Reshaping a nanobody against a Brevibacterium death-on-curing toxin

The surface this nanobody covers is mostly helical, with a patch of leucine, isoleucine and valine side chains, several charged and polar neighbours, and some adjoining loops. It belongs to a death-on-curing family toxin from a type II toxin-antitoxin system of Brevibacterium.

Target sequence: MTIVYLGVEDVIRIHDSEERSGVRDRGILESAVEAPKGGFGGQEYYESLIEKAAALMRGLAQGHPFVDGNKRCAWLSAIVFLQLNDVSIVADQKIAAEFVEITVVKNRGSIAEIAGFLNRHQVLS

Starting nanobody: EVQLVESGGGLVQAGGSLRLSCVASGIEDIGDFMAWYRQPPGNERDWVATILGDVPFYADSVKGRFTVSRDNAKNTLYLQMNSLEPEDTATYYCWDEDRNIWGQGTLVTVSS

This is the structural model for those sequences.
């Protein structure tokens, strides 16, 4: 199956839907958007969709590429990335916002911690 | 008491069109992040479309046939469904991500 990735312009559109403060550092934004594809020697660092979403979230939240709204944009971008690849995450908004602010940003959350949170909130039938 | 109520479902022949509505009550504004999901009979609930403000995203299976839109003045989310196929038969639910609430669903049946 071919994975559908978000581009830089997709992430800007997601950010702009709620916050119009603009891009602070385009290089950081590009790095965050490309993080899910990262790899070495033909091997990807992040093989699962959930790990890729975690990489995107971490890059945006910790990298701070926008003037404002980075944490919300990180969350929304991860959720939309997963939706485009047939994975749905449903979480209480206050719980999600607190997770990104505290665990991902303040506590420098790992990919494993972020992926764990996303897995626990995945919608299963 | 915030509620989402879907309507517009029904029986339609393949190739036909339907427009679903999701009306919110008990709040002044629906959330910025609104989505449509569907659950085919005996199957898992599947994502259909998301709208962030006015920016839409679609599942591959409906891209080009379905259009999600919103009317904030009416507190309403819409799903225009064209070129319907029997595989689109499902109960359709709207979801407000900000509040994590779901409607009760509206049934769409597409006959051959």

The structures and changes in binding described here are all computed predictions, not measurements. Each variant is made from the best design so far, the baseline, and compared with it. Mutations are always in the binder, and numbering is sequential along each chain, with no antibody scheme.

Q: What does Asp32Gly + Asp98Lys do, replacing an acid in each of CDR1 and CDR3?

A: It gives a predicted gain and becomes the baseline. Both aspartates sit near the target's Glu18, negative against negative. Gly32 only grazes that glutamate, while Lys98 trades the aspartate's salt bridge to target Arg72 for packing against target Gln93. Relief of repulsion plausibly outweighs the lost bridge, though neither mutation can be credited alone.

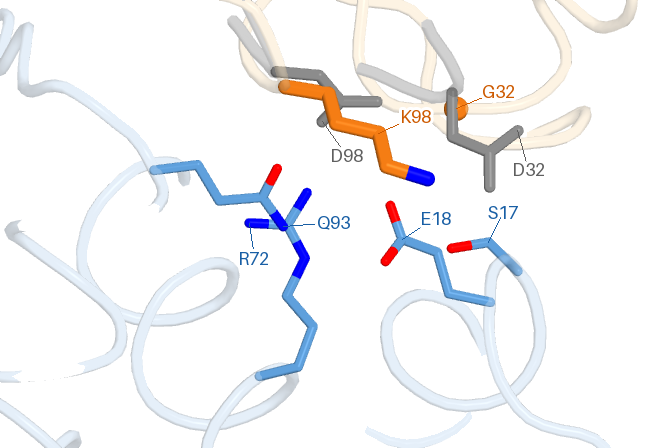
Asp32Gly + Asp98Lys, with old side chains gray, new ones orange, and target Ser17, Glu18, Arg72 and Gln93 blue. Each close-up shows one of several predicted models, with close polar atoms joined by dashes; the text goes by what most predictions agree on, which may be fewer bonds.

Q: How does Phe33Leu in CDR1 fare?

A: The modelled interface improves, and Leu33 is carried forward. Phenylalanine spreads over the target's Leu76, Ile79, Val80 and Gln83. Leucine keeps only Leu76, while the binder's Glu97 now rests against Ile79. The smaller hydrophobic side chain may let its neighbours settle more comfortably.

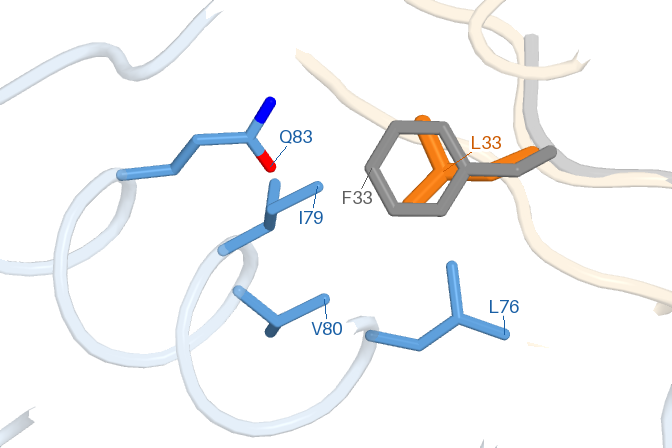
Phe33Leu beside target Leu76, Ile79, Val80 and Gln83.

Q: What about Thr50Asn + Glu97Tyr, in CDR2 and CDR3?

A: The result is a large predicted loss, so the baseline stays. There, Thr50 hydrogen-bonds to target Gln83, and Glu97 forms a salt bridge with target Arg72, hydrogen-bonds to Trp75 and lies against Ile79. The variant cannot be placed reliably on the toxin, so its contacts are unknown. Tyrosine lacks the charge for that bridge and asparagine changes the hydrogen-bond geometry; either could contribute.

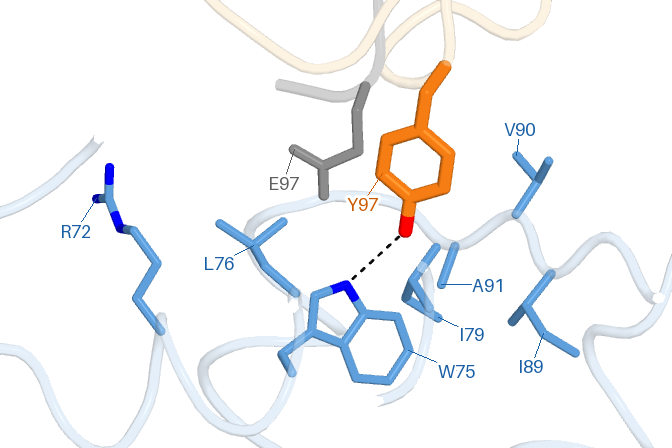
Glu97Tyr, shown with target residues including Arg72, Trp75 and Ile79.

Q: What happens with Leu33Gly + Trp95Phe, which shrinks side chains in CDR1 and CDR3?

A: It is predicted to impair binding severely and is dropped. In the baseline, Leu33 meets target Leu76 and Trp95 covers target Val90. No trustworthy bound arrangement emerges for the variant. Removing hydrophobic bulk at both sites is a likely cause, but this pair cannot apportion the blame.

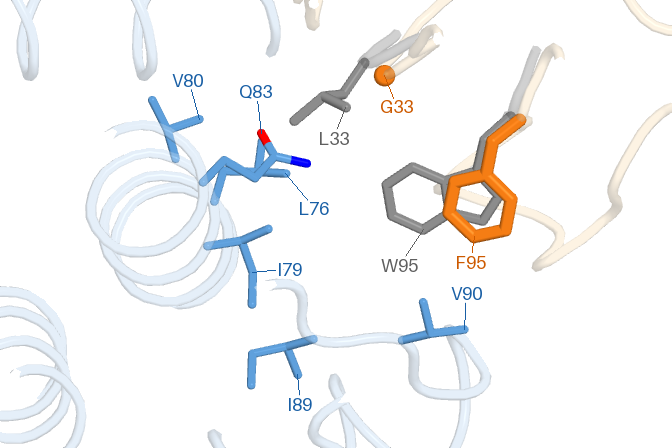
Leu33Gly + Trp95Phe, with target residues including Leu76, Ile79 and Val90.

Q: How does Val55Ser + Glu97Asn compare, with small polar residues in CDR2 and CDR3?

A: It is inferior by the score and is not kept. Ser55 leans on target Arg13 just as valine does. Asn97, shorter than glutamate and neutral, loses the salt bridge to target Arg72 and the hydrogen bond to Trp75, leaving only glancing contacts. That seems the likelier cause, and new packing between binder Asn100 and target Val90 does not make up the difference.

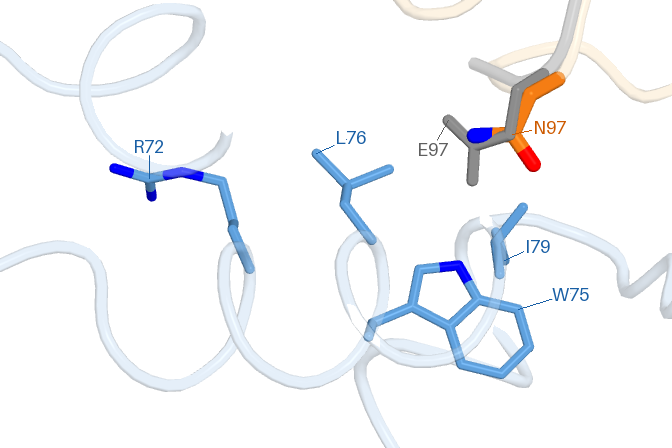
Glu97Asn near target Arg72, Trp75, Leu76 and Ile79.

Q: What follows from Thr50Val, which swaps a hydroxyl for a methyl in CDR2?

A: The modelled interface deteriorates sharply, and threonine stays. Valine lies against the target's Gln83 and Leu84 but cannot make the hydrogen bond to Gln83. The nanobody shifts: its Leu33, Tyr37 and Trp47 lose their packing against target Leu76, Ser88 and Gln83 respectively, and its Asp46 approaches the like-charged target Asp86. Since threonine and valine are nearly the same size, the hydroxyl appears to help hold the whole binder in register.

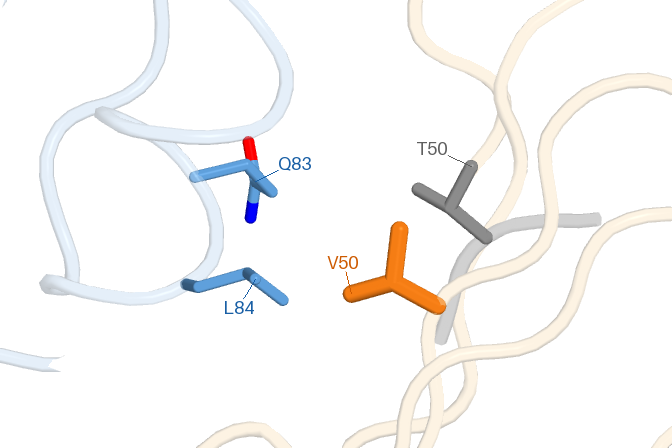
Thr50Val beside target Gln83 and Leu84.

Q: What is the effect of Glu28Asp + Val55Leu, in CDR1 and CDR2?

A: Predicted binding is essentially unchanged, and the baseline stands. Neither acid at position 28 has a lasting contact with the toxin. Leucine at 55 takes over valine's contact with target Arg13, with no evident benefit from the extra carbon.

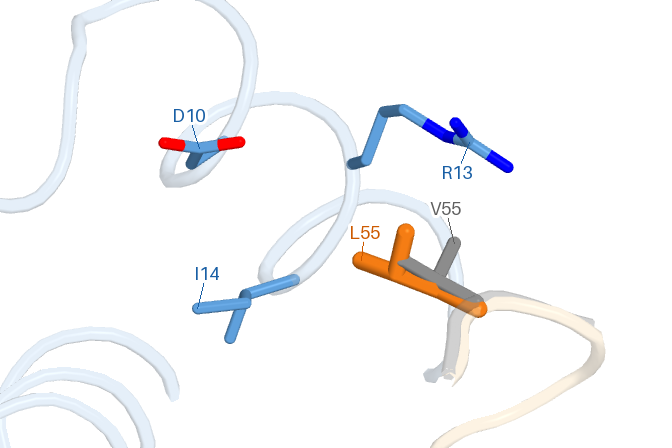
Val55Leu with target Asp10, Arg13 and Ile14.

Q: Where does Gly32Lys + Tyr58Phe, also in CDR1 and CDR2, lead?

A: To a predicted loss, so neither mutation is kept. Unlike glycine, Lys32 hydrogen-bonds to the backbone of target Ser17 and presses against Glu18. Position 58 only brushes target Leu84 with either ring. Elsewhere, binder Lys98 regains a contact with target Gln93 that has loosened in the baseline, while binder Glu97 comes off target Ile79. These mostly attractive contacts do not readily explain the loss.

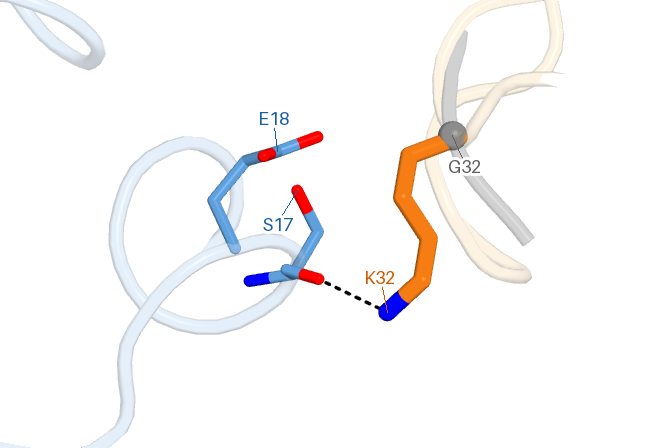
Gly32Lys next to target Ser17 and Glu18.

Q: What does Phe57Leu do in CDR2?

A: It is predicted to impair binding, and phenylalanine remains. The aromatic ring spans the target's Ile14, Val80 and Leu84, whereas leucine reaches only Leu84. This broad hydrophobic patch seems to need the larger side chain, although the same substitution helps at binder position 33.

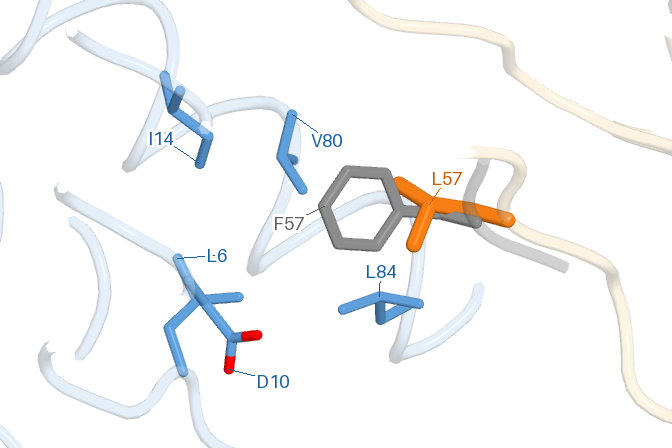
Phe57Leu among target residues including Ile14, Val80 and Leu84.

Q: How does Asn100Leu, a polar-to-hydrophobic change in CDR3, turn out?

A: The modelled interface deteriorates, so Asn100 stays. Asparagine skims the target loop at Val90, Ala91 and Asp92, and leucine sits firmly against the same stretch. One possible cost is crowding the charged Asp92 with a nonpolar group. Closer contact need not be more favorable contact.

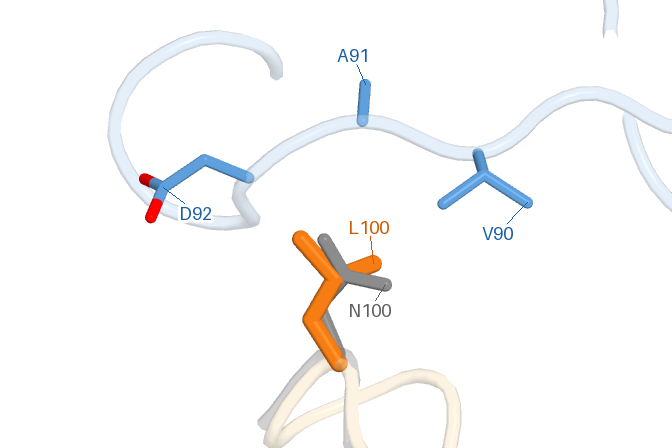
Asn100Leu alongside target Val90, Ala91 and Asp92.

Q: What comes of Lys98Val, which removes a positive charge from CDR3?

A: The variant is about level by the score, and lysine is retained. In this baseline, Lys98 is only in light contact with the target's Glu18, Arg72 and Gln93, and valine grazes Arg72 and Gln93. This suggests that the earlier gain from Asp32Gly + Asp98Lys owes more to removing acid than to adding a positive charge.

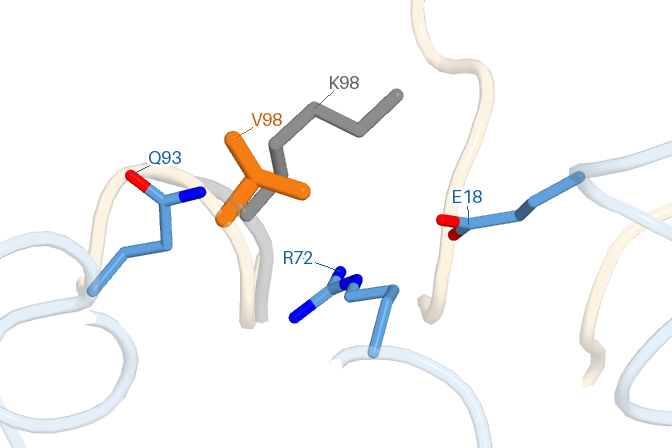
Lys98Val with target Glu18, Arg72 and Gln93.

Q: And Leu33His + Tyr58Ile, in CDR1 and CDR2?

A: This pair is far inferior by the score and is discarded. His33 keeps the contact with target Leu76 and adds Ile79, while Ile58, like tyrosine, hardly reaches target Leu84. Meanwhile, binder Leu52 and Glu97 lose their packing against target Ser17 and Ile79 respectively. A polar ring may suit this hydrophobic patch poorly, though losing the aromatic residue at 58 could also matter.

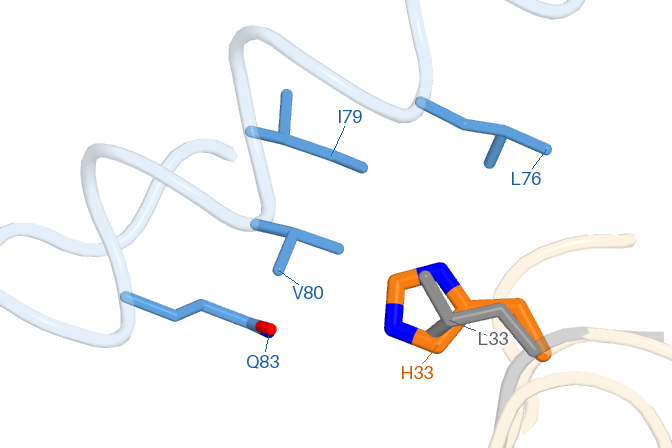
Leu33His beside target Leu76, Ile79, Val80 and Gln83.

Q: What does the CDR3 mutation Trp95Phe do by itself?

A: It brings a predicted loss, and tryptophan stays. Phenylalanine still meets target Val90, but binder Glu97 slips off target Ile79. The larger ring may cover the target loop better or support the shape of CDR3. The loss is milder than with Leu33Gly + Trp95Phe, implying that Gly33 adds to the damage there.

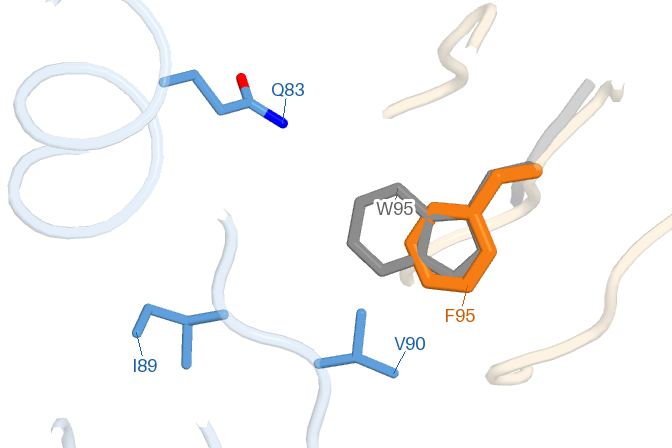
Trp95Phe near target Gln83, Ile89 and Val90.

Q: How does the CDR2 pair Leu52Ile + Val55Ala fare?

A: It is predicted to improve binding and becomes the baseline. Ile52 keeps leucine's contacts with the target's Ile14, Ser17 and Leu76, and Ala55 still rests on target Arg13. The differences lie elsewhere: binder Leu33 picks up target Ile79, and binder Glu97 picks up target Leu76 while drawing near the like-charged Glu18. The pair may allow snugger seating overall, but the separate contributions are unknown.

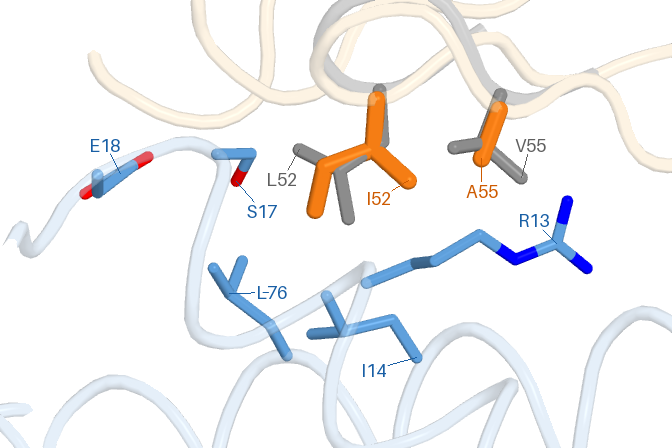
Leu52Ile + Val55Ala with target Arg13, Ile14, Ser17, Glu18 and Leu76.

Q: What happens with Gly32Leu + Ile52Thr, in CDR1 and CDR2?

A: The modelled interface deteriorates, and the baseline holds. Leu32 adds packing against target Ser17 and Glu18, but Thr52 keeps only target Ile14, giving up Ser17 and Leu76. Binder Phe57 gains contact with Ile14, and binder Glu97 withdraws from Glu18 and Leu76. A greasy side chain beside an acid, or a polar one against Ile14, could account for the loss.

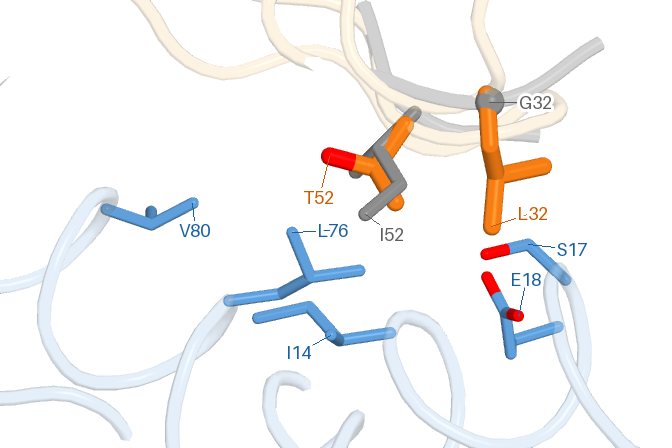
Gly32Leu + Ile52Thr with target Ile14, Ser17, Glu18, Leu76 and Val80.

Q: What about Ile52Val + Glu97Gln, in CDR2 and CDR3?

A: There is little predicted change, so the baseline is kept. Val52 holds only target Ile14, which binder Phe57 now also meets. Gln97 retains target Ile79 but loses the Arg72 salt bridge, the Trp75 hydrogen bond and the Leu76 contact. It also escapes repulsion from target Glu18, which may offset those losses. The salt bridge therefore looks dispensable in this setting.

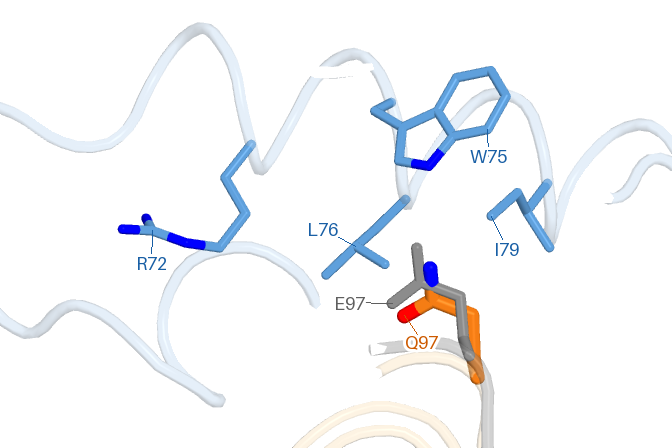
Glu97Gln near target Arg72, Trp75, Leu76 and Ile79.

The best design overall carries Asp32Gly + Phe33Leu + Leu52Ile + Val55Ala + Asp98Lys. It shows a large predicted gain over the starting nanobody, and its interface is modelled with confidence.

Final nanobody: EVQLVESGGGLVQAGGSLRLSCVASGIEDIGGLMAWYRQPPGNERDWVATIIGDAPFYADSVKGRFTVSRDNAKNTLYLQMNSLEPEDTATYYCWDEKRNIWGQGTLVTVSS

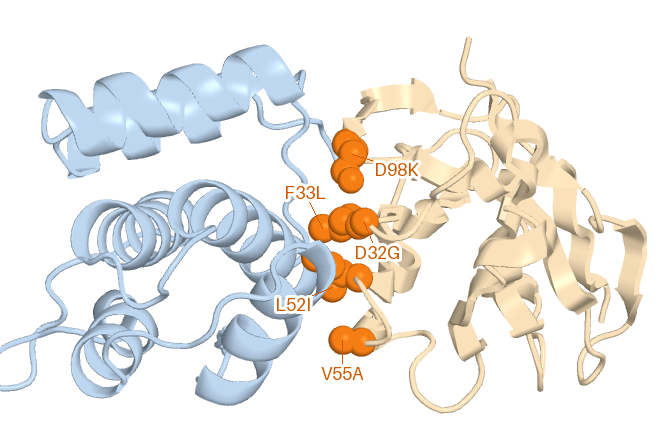
The whole final complex, with the target pale blue, the binder pale orange and side chains that differ from the start as orange spheres.

Against this target, the predictions favor well-fitted hydrophobic side chains around a polar anchor, the hydrogen bond from binder Thr50 to target Gln83. They prefer Leu33 on the target's Leu76 and Ile79, Phe57 on its Val80 and Leu84, and Trp95 on its Val90. Ile52, paired with a small Ala55, suits the target's Ile14, Ser17 and Leu76. The binder's framework residues Tyr37, Glu44 and Trp47 also contact the toxin, although no variant tests them.

Near the target's Glu18, the predictions favor glycine at binder position 32 together with a non-acidic residue at 98, where lysine and valine do about equally well. Position 97 suits a glutamate reaching target Arg72 and Trp75, with the similarly long glutamine tolerated alongside Val52. They argue against removing the hydroxyl at 50, shrinking the rings at 57 or 95, and placing leucine at 100. Less certainly, because the evidence comes from paired mutations, they also disfavor bulk at 32, glycine or histidine at 33, threonine at 52, and asparagine or tyrosine at 97.